Target: a bacterial nucleotidyltransferase domain-containing protein.

Target sequence: MPSYKEIRERLTPLFDRRGEVIAAYLFGSAAGGHLHTESDVDIALLVDQEGYEKLDRAEPYGYKAGMIAELVRTLETDKVDLVLLHQAPPLLANEVISKGKLLFSRDEKARHEFEVSAKLRYLDTKPLREIKRRYLYERTKRGEFSKVKGAW

Starting minibinder: MEEFLREAMAKFNDDPEEMARYLYRNYQRERELLRRYAPDPEDLEDAERRFKREMRQALRYARERKARQ

Predicted structure:
């Protein structure tokens, strides 16, 4: 599979001509330990919301399918995955911005504002995630062998 | 403009089955990412709703193309 530098170089012209794309990240491959151990190219996009909505309505197959098709053609592989950051929950968004590598930026101020917002949303959900993790750990530690019925 | 559109369309696979495969594969990956990083049932349900909407849009367009032929 192509390197980070090759991916960045191939995709920059595509993102340049796609005005709705504010920023793009490569993720997954940098984190290791993915459920997919194959060489998938995981791309995350920060897009202008109005631009996304107009294109999603205007494109025959919707925004996501159209963008995936362009990525597949440009990278010459169908092992491409796309995340739209405005649709990602806080944990996934934080994983992309903290562990990913920047591929493209059209507007650094908007990108930084998004990253701050995503980190704050991630931190706002942290107390609940800690409570859920602790509950599951305590059940396992006490030797309970069956899963909690209906909770998983 | 006309040449750009022609080149873009020639480079896309305007095959409804291919576009549906892209959407489905992407949804499978999204599910795996969410289970790993965001195991909240509501997030998984939201992803499924988005995928169903996207797939219905693609299939509706495919039917409309066939009806115009």
């Amino acid at each position: 599979m192509p390197s980070y530098k090759e991916i960045r170089e191939r995709l920059t012209p595509l993102f340049d001509r796609r005005g709705e794309v504010i920023a793009a990240y490569l993720f997954g491959s940098a984190a290791g330990g993915h459920l997919h151990t194959e060489s998938d190219v995981d791309i995350a996009l920060l897009v202008d919301q109005e631009g996304y909505e107009k294109l999603d309505r205007a494109e025959p197959y919707g925004y996501k399918a159209g963008m995936i098709a362009e990525l597949v053609r440009t990278l010459e592989t169908d092992k491409v995955d796309l995340v739209l950051l405005h649709q990602a929950p806080p944990l996934l968004a934080n994983e992309v911005i903290s562990k990913g590598k920047l591929l493209f930026s059209r507007d650094e101020k908007a990108r930084h504002e998004f990253e701050v917002s995503a980190k704050l949303r991630y931190l706002d959900t942290k107390p609940l995630r800690e409570i859920k993790r602790r509950y599951l750990y305590e059940r396992t530690k006490r030797g309970e062998f069956s899963k909690v019925k209906g909770a998983w | 403009m006309e040449e750009f559109l022609r080149e873009a369309m020639a480079k896309f696979n305007d095959d409804p089955e291919e576009m549906a495969r892209y959407l489905y594969r992407n949804y499978q990956r999204e599910r795996e990412l969410l289970r790993r990083y965001a195991p909240d049932p509501e997030d998984l349900e939201d992803a499924e709703r988005r995928f169903k909407r996207e797939m219905r849009q693609a299939l509706r367009y495919a039917r409309e193309r066939k009806a115009r032929q």

All structures and outcomes here are a computer model's reading of the interface, not laboratory measurements.

## Asn26 and Tyr37

What does F12I/D15V/N26H/Y37F do to the starting binder, our first reference? Its Asn26 hydrogen-bonds to the backbone of target Leu82, and its Tyr37 to target Glu95. Binder Asp15 grazes target Tyr61, while Phe12 has no lasting contact.

Prediction: The variant binds far worse, with no reliable pose. Phenylalanine lacks tyrosine's hydroxyl and histidine is bulkier than asparagine, so both hydrogen bonds may suffer.

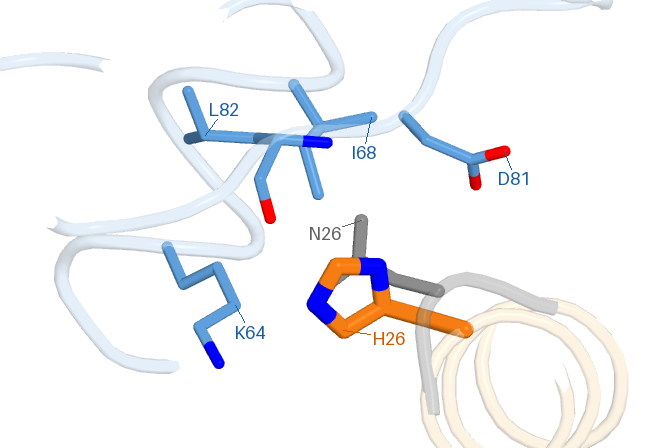
N26H near target Ile68 and Leu82, with the old side chain gray, the new one orange and target residues blue. Throughout, dashed lines are the polar contacts of just the one model drawn; only those that persist from model to model count as bonds in the text.

## Along helix 2

How does R29P/E32V/L34M/Y37V fare? Binder Arg29 forms a salt bridge with target Asp42, Leu34 rests on target Pro89, and Tyr37 meets target Leu92 and Glu95. Binder Glu32 makes no regular contact.

Prediction: It ranks far worse and cannot be placed confidently. Proline removes a charge and tends to break helices, making it a plausible culprit.

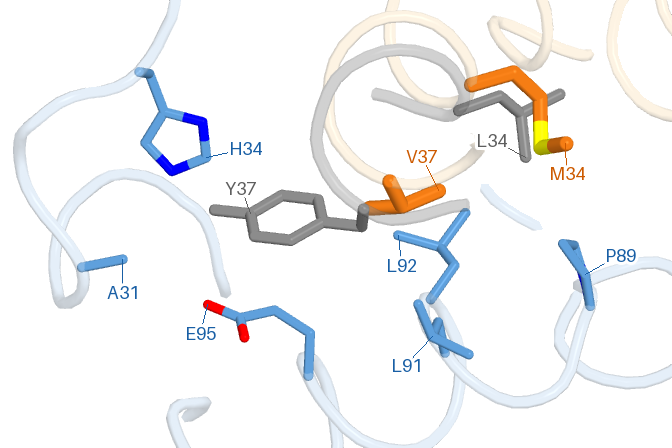
Y37V and L34M, overlaid on the reference pose, near target Pro89, Leu92 and Glu95.

## Glu30 and Arg65

What follows from E30D/R65N? Binder Glu30 only brushes target Lys64, and binder Arg65 hydrogen-bonds to target Tyr61.

Prediction: The modelled interaction gets much weaker, leaving no dependable pose. Both replacements are shorter and less suited to helices, though the old contacts hardly explain so large a drop.

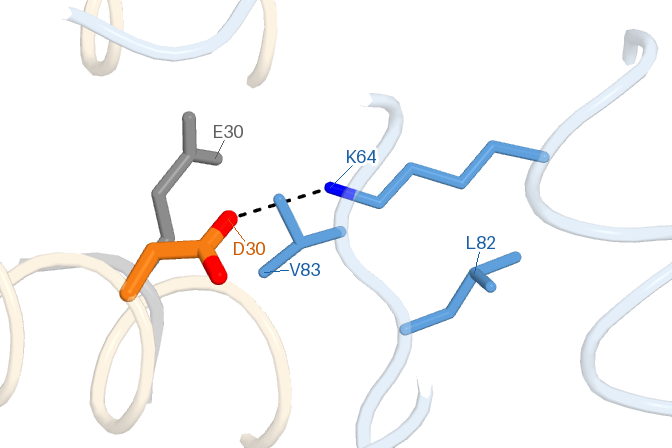
E30D near target Lys64, Leu82 and Val83.

## Leu33, Glu54 and the loops

What about F12H/L33A/D40E/E54D? Binder Leu33 lies against target Phe27 and Leu92, and binder Glu54 pairs with target Lys64. The binder's loop residues Phe12 and Asp40 have no steady partners.

Prediction: This variant binds far worse, and its placement is uncertain. Alanine probably leaves the hydrophobic patch uncovered, while aspartate may fall short of the lysine.

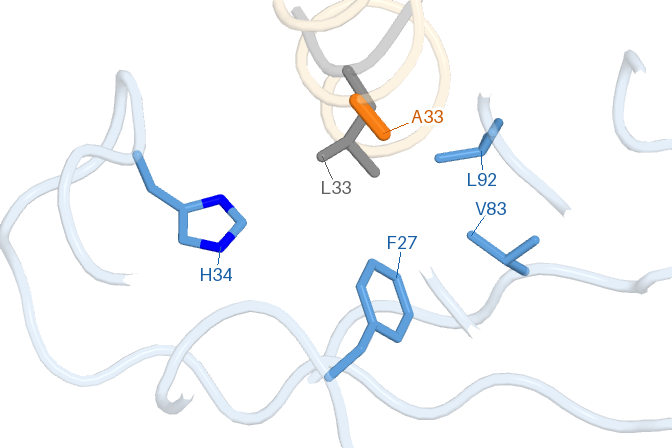
L33A, overlaid on the reference pose, near target Phe27 and Leu92.

## Leu33 and Glu54 alone

What happens with L33G/E54D, confined to the binder residues touching target Phe27, Leu92 and Lys64?

Prediction: Again the ranking is far worse, with no trustworthy pose. Side-chain reach probably matters at one or both sites, and glycine may also loosen the helix.

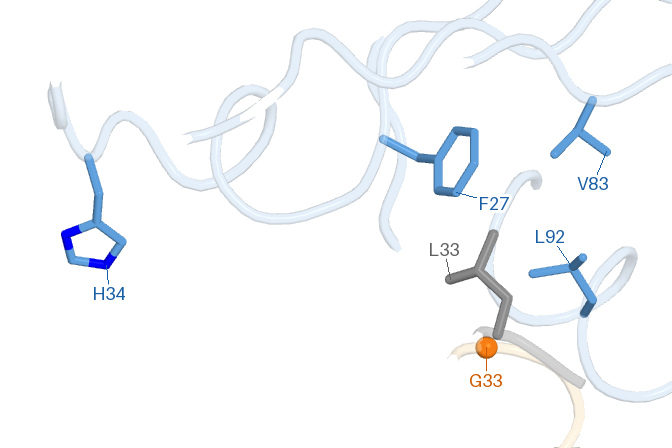
L33G near target Phe27 and Leu92.

## Tyr22 and Leu34

How does Y22H/L34K compare? Binder Tyr22 covers target Ile68, Ala69 and Val72, and binder Leu34 touches target Pro89.

Prediction: Binding gets much weaker, and the model finds no convincing arrangement. Both swaps bring more polar groups to nonpolar surfaces, which probably compensate poorly for the water those groups must shed.

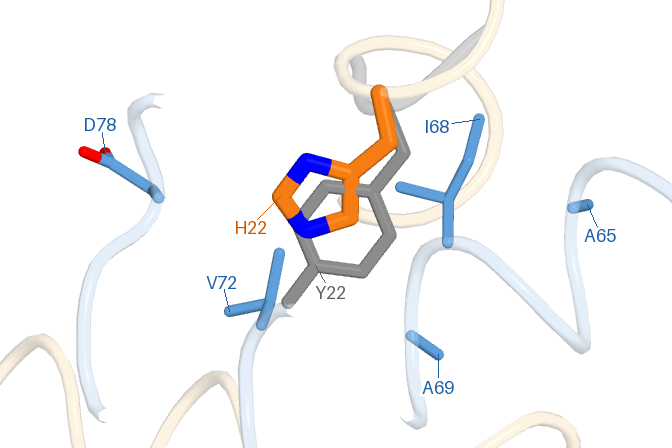
Y22H near target Ile68, Ala69 and Val72.

## The prolines

What comes of P16S/P39L? Binder Pro16 scarcely reaches target Tyr61, and Pro39, in a binder loop, has no consistent contact.

Prediction: The variant binds better and becomes the reference. Binder Ser16 settles against target Tyr61, while Leu39 reaches target Leu91, Thr125 and Leu128. Binder Tyr37 also gains target Leu91. The added packing seems to outweigh a lost salt bridge between binder Arg53 and target Asp56.

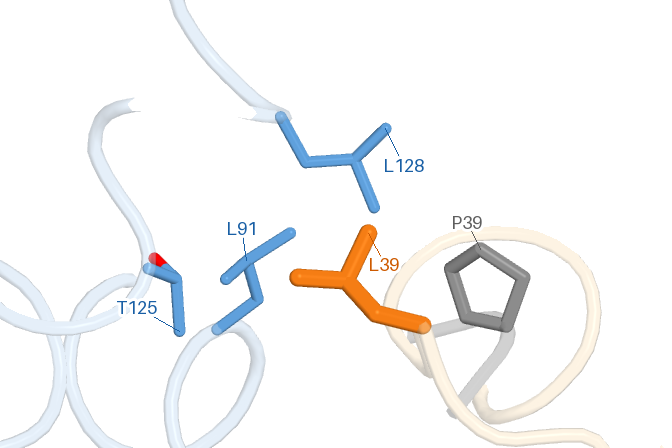
P39L near target Leu91, Thr125 and Leu128, with the old binder overlaid on the new pose.

## Asn26 and Leu39

Where does N26S/L39E lead? Binder Asn26 sits by target Ile68 and Leu82, and binder Leu39 by target Leu91, Thr125 and Leu128.

Prediction: It ranks far worse. Binder Ser26 keeps the hydrogen bond to target Leu82's backbone, and Glu39 forms a salt bridge with target Arg129. Both sites lose their packing, however, which polar contacts apparently cannot replace.

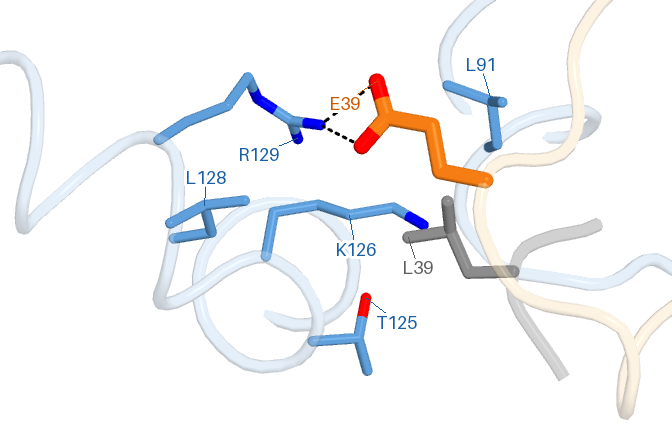
L39E near target Leu91, Thr125, Leu128 and Arg129.

## Tyrosines and alanines

What is the effect of Y22L/A38G/A58V/Y61E? Binder Tyr22 spans target Ile68, Ala69 and Val72, while Ala38 now lacks a steady partner. Binder Ala58 and Tyr61 both touch the target's own Tyr61, the latter also touching target Pro60.

Prediction: The modelled interaction gets stronger, making this the new reference. Binder Leu22 retains target Ile68 and Ala69, and Gly38's backbone hydrogen-bonds to target Lys132. Binder Val58 and Glu61 keep their predecessors' partners, and Arg53 regains target Asp56. A subtly better fit is possible, but no single swap can be credited.

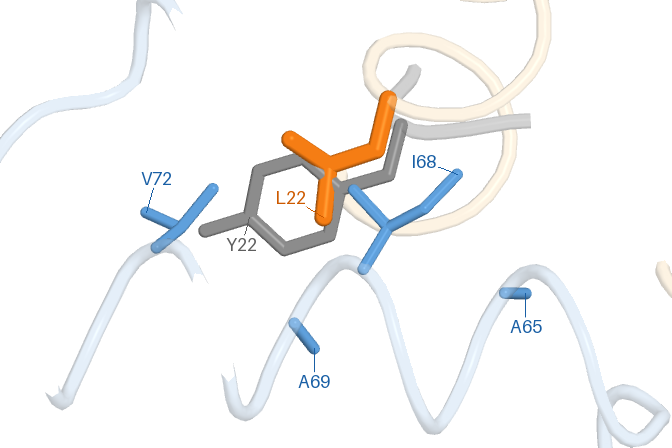
Y22L near target Ile68, Ala69 and Val72.

## The middle of helix 2

How does L22A/R25Q/N26M/L33Y perform? Binder Leu22 contacts target Ile68 and Ala69, and Arg25 pairs with target Asp40 and Asp81. Binder Asn26 bonds to target Leu82's backbone, and Leu33 meets target Phe27 and Leu92.

Prediction: Binding is far worse, without a credible pose. Glutamine cannot form salt bridges, methionine's side chain cannot donate a hydrogen bond, and alanine offers little bulk, so several supports probably go together.

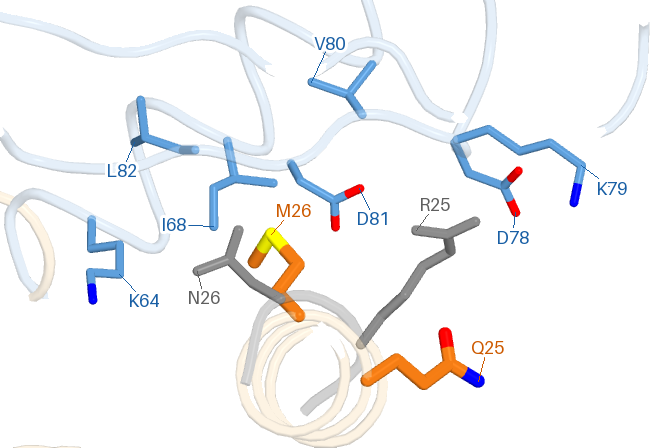
N26M and R25Q, overlaid on the reference pose, near target Ile68, Asp81 and Leu82.

## Asn13 and Asp15

What does N13D/D15E bring? Binder Asn13 has no regular contact, and Asp15 only skims target Tyr61.

Prediction: The variant ranks better and takes over as the reference. Binder Glu15 now leans on target Tyr61, Asp13 grazes it, and Ser16 gains a hydrogen bond to it, although Leu33 loses target Leu92. The longer glutamate may help enclose the ring.

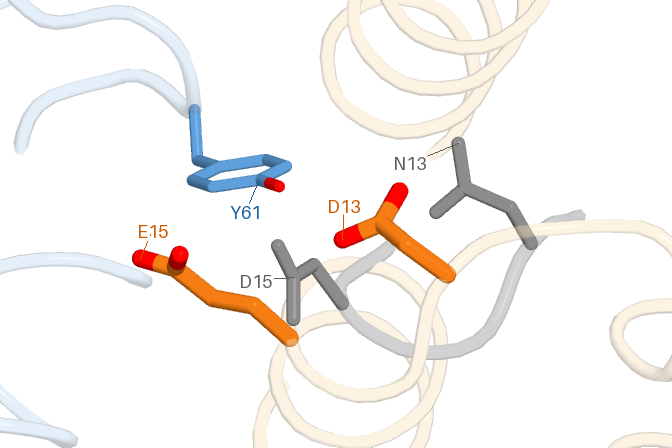
D15E and N13D beside target Tyr61.

## Arg29 and Glu61

What changes with R29I/E61S? Binder Arg29 pairs with target Asp42 and lies along target Asp81, while binder Glu61 touches target Pro60 and Tyr61.

Prediction: It binds worse. Binder Ile29 still touches target Asp81 but has no charge for Asp42. That lost salt bridge likely matters, despite a new hydrogen bond from binder Ser61 to target Pro60's backbone.

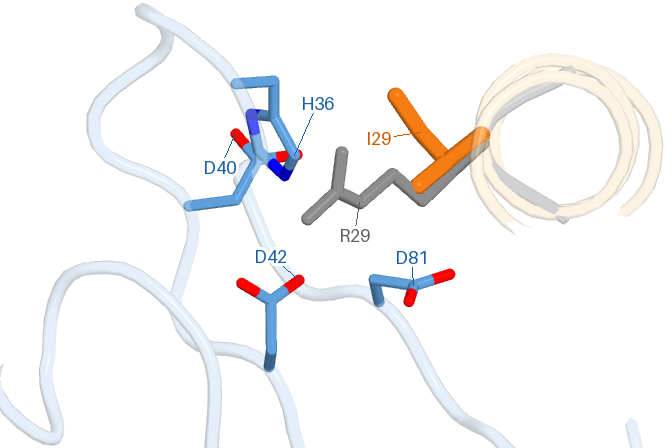
R29I near target Asp40, Asp42 and Asp81.

## Ser16 and Leu22

How does S16M/L22I turn out? Binder Ser16 hydrogen-bonds to target Tyr61, and Leu22 rests against target Ile68 and Ala69.

Prediction: The modelled interaction gets far weaker. Both new residues keep their packing partners, but binder Met16 makes no hydrogen bond and binder Arg25 loses target Asp81. Isoleucine's branching near the backbone may shift the helix, though the contacts explain the drop only partly.

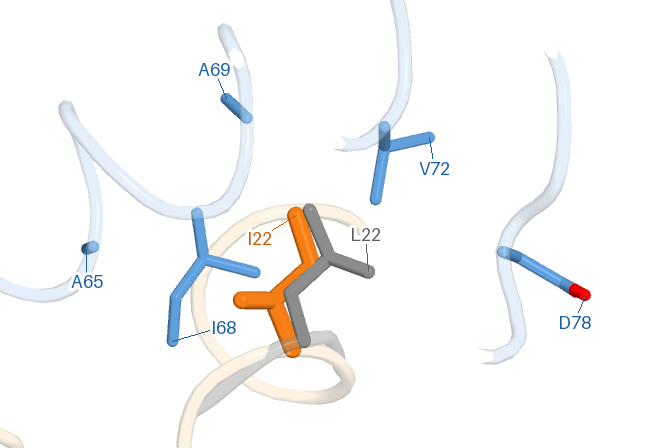
L22I near target Ile68, Ala69 and Val72.

## Ser16 and Tyr37

And S16I/Y37N? Binder Ser16 bonds to target Tyr61, while Tyr37 lies across target Leu91 and Leu92 and bonds to Glu95.

Prediction: This variant ranks worse. Binder Ile16 touches target Tyr61 without hydrogen bonding. Binder Asn37 keeps target Leu91 and Glu95 but loses Leu92, and binder Leu39 slips off target Leu91 and Thr125. The aromatic ring may help organize this patch.

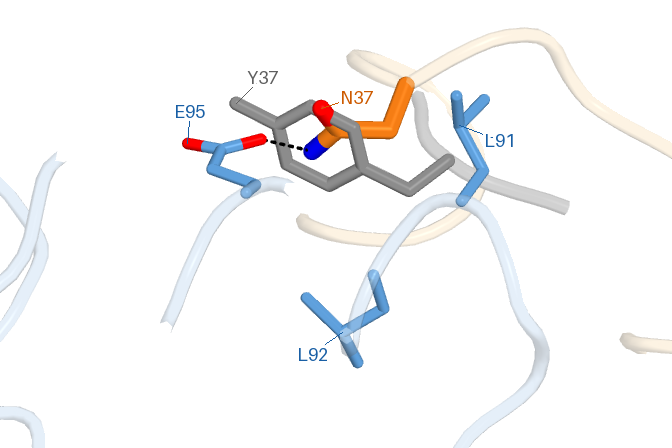
Y37N near target Leu91, Leu92 and Glu95.

## Glu15 and Leu39

What results from E15R/L39F? Binder Glu15 leans on target Tyr61, and Leu39 contacts target Leu91, Thr125 and Arg129.

Prediction: Binding is about the same, so the reference stays. Binder Arg15 still touches target Tyr61, suggesting that length matters more than charge here. Binder Phe39 keeps only target Leu91, perhaps the key partner.

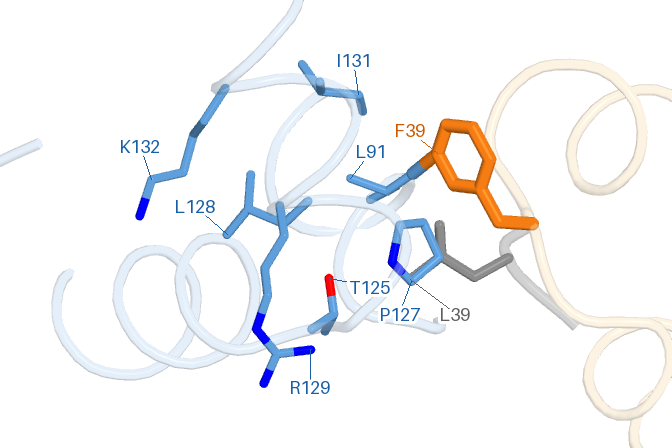
L39F near target Leu91, Thr125 and Arg129.

## Met19 and Asp40

How about M19F/D40E? Binder Met19 fits against target Tyr61, Ala65 and Ala69, while binder Asp40 has no lasting partner.

Prediction: The modelled interaction weakens. Binder Phe19 keeps the same neighbors and Glu40 grazes target Leu128, but binder Ser16 and Arg65 lose contacts with target Tyr61, and Arg21 loses target Asp78. A rigid ring may fit less comfortably than flexible methionine.

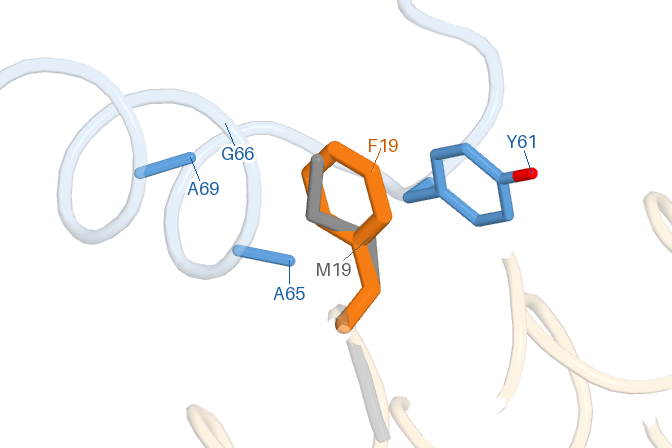
M19F near target Tyr61, Ala65 and Ala69.

## Both ends of helix 2

What does E15V/M19E/Y37V/D40S do? Binder Glu15 and Met19 touch target Tyr61, with Met19 also covering Ala65 and Ala69. Binder Tyr37 meets target Leu91, Leu92 and Glu95, and binder Asp40 has no steady contact.

Prediction: It binds far worse, with no reliable placement. Glutamate probably suits methionine's nonpolar site poorly, and valine lacks tyrosine's reach and hydroxyl.

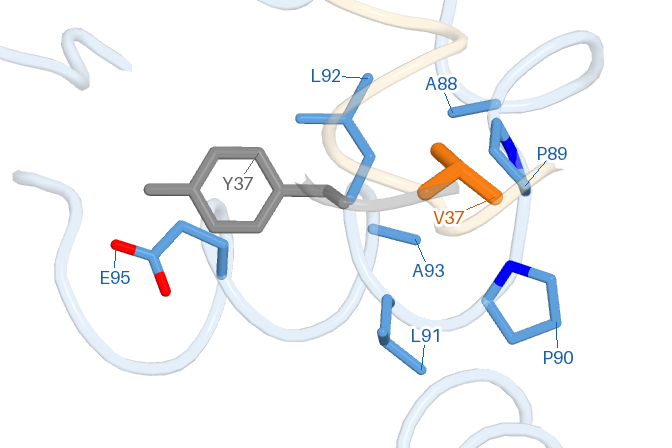
Y37V, overlaid on the reference pose, near target Leu91, Leu92 and Glu95.

## What the target wants

The best design carries N13D/D15E/P16S/Y22L/A38G/P39L/A58V/Y61E. It is predicted to bind far better than the start, with a confidently modelled interface.

Final sequence: MEEFLREAMAKFDDESEEMARLLYRNYQRERELLRRYGLDPEDLEDAERRFKREMRQVLREARERKARQ

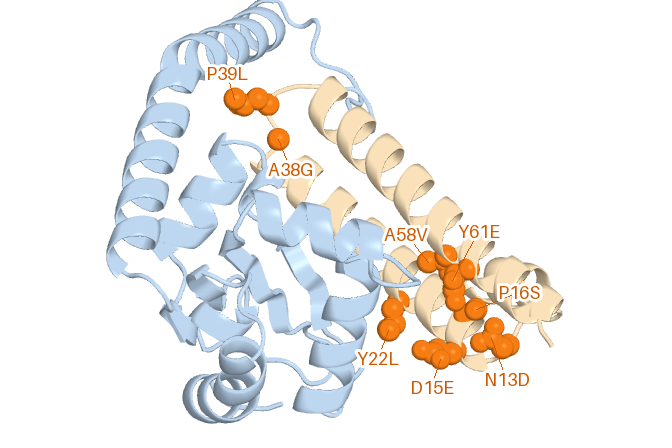
The final complex, with the target pale blue, the binder pale orange and changed side chains as orange spheres.

Since swaps always came in groups, preferences at single positions are inferences. The predictions favor hydrophobic binder residues along helix 2 and the following loop: methionine at 19 and leucine at 22 against the target helix bearing Ala65, Ile68 and Ala69, leucines at 33 and 34 against target Phe27 and Pro89, and leucine or phenylalanine at 39 against target Leu91. Binder Tyr37 supplies both a ring for target Leu91 and Leu92 and a hydroxyl for Glu95.

The favored polar anchors are binder Arg25 and Arg29 facing target Asp40, Asp42 and Asp81, binder Asn26 at target Leu82's backbone, and binder Glu54 at target Lys64. Around target Tyr61, the predictions favor a long side chain at binder position 15, a small hydrogen-bonding serine at 16 and arginine at 65.

They argue against putting charges or very small residues on the hydrophobic patches, neutralizing the arginines, shortening Tyr37, or placing proline in the middle of helix 2.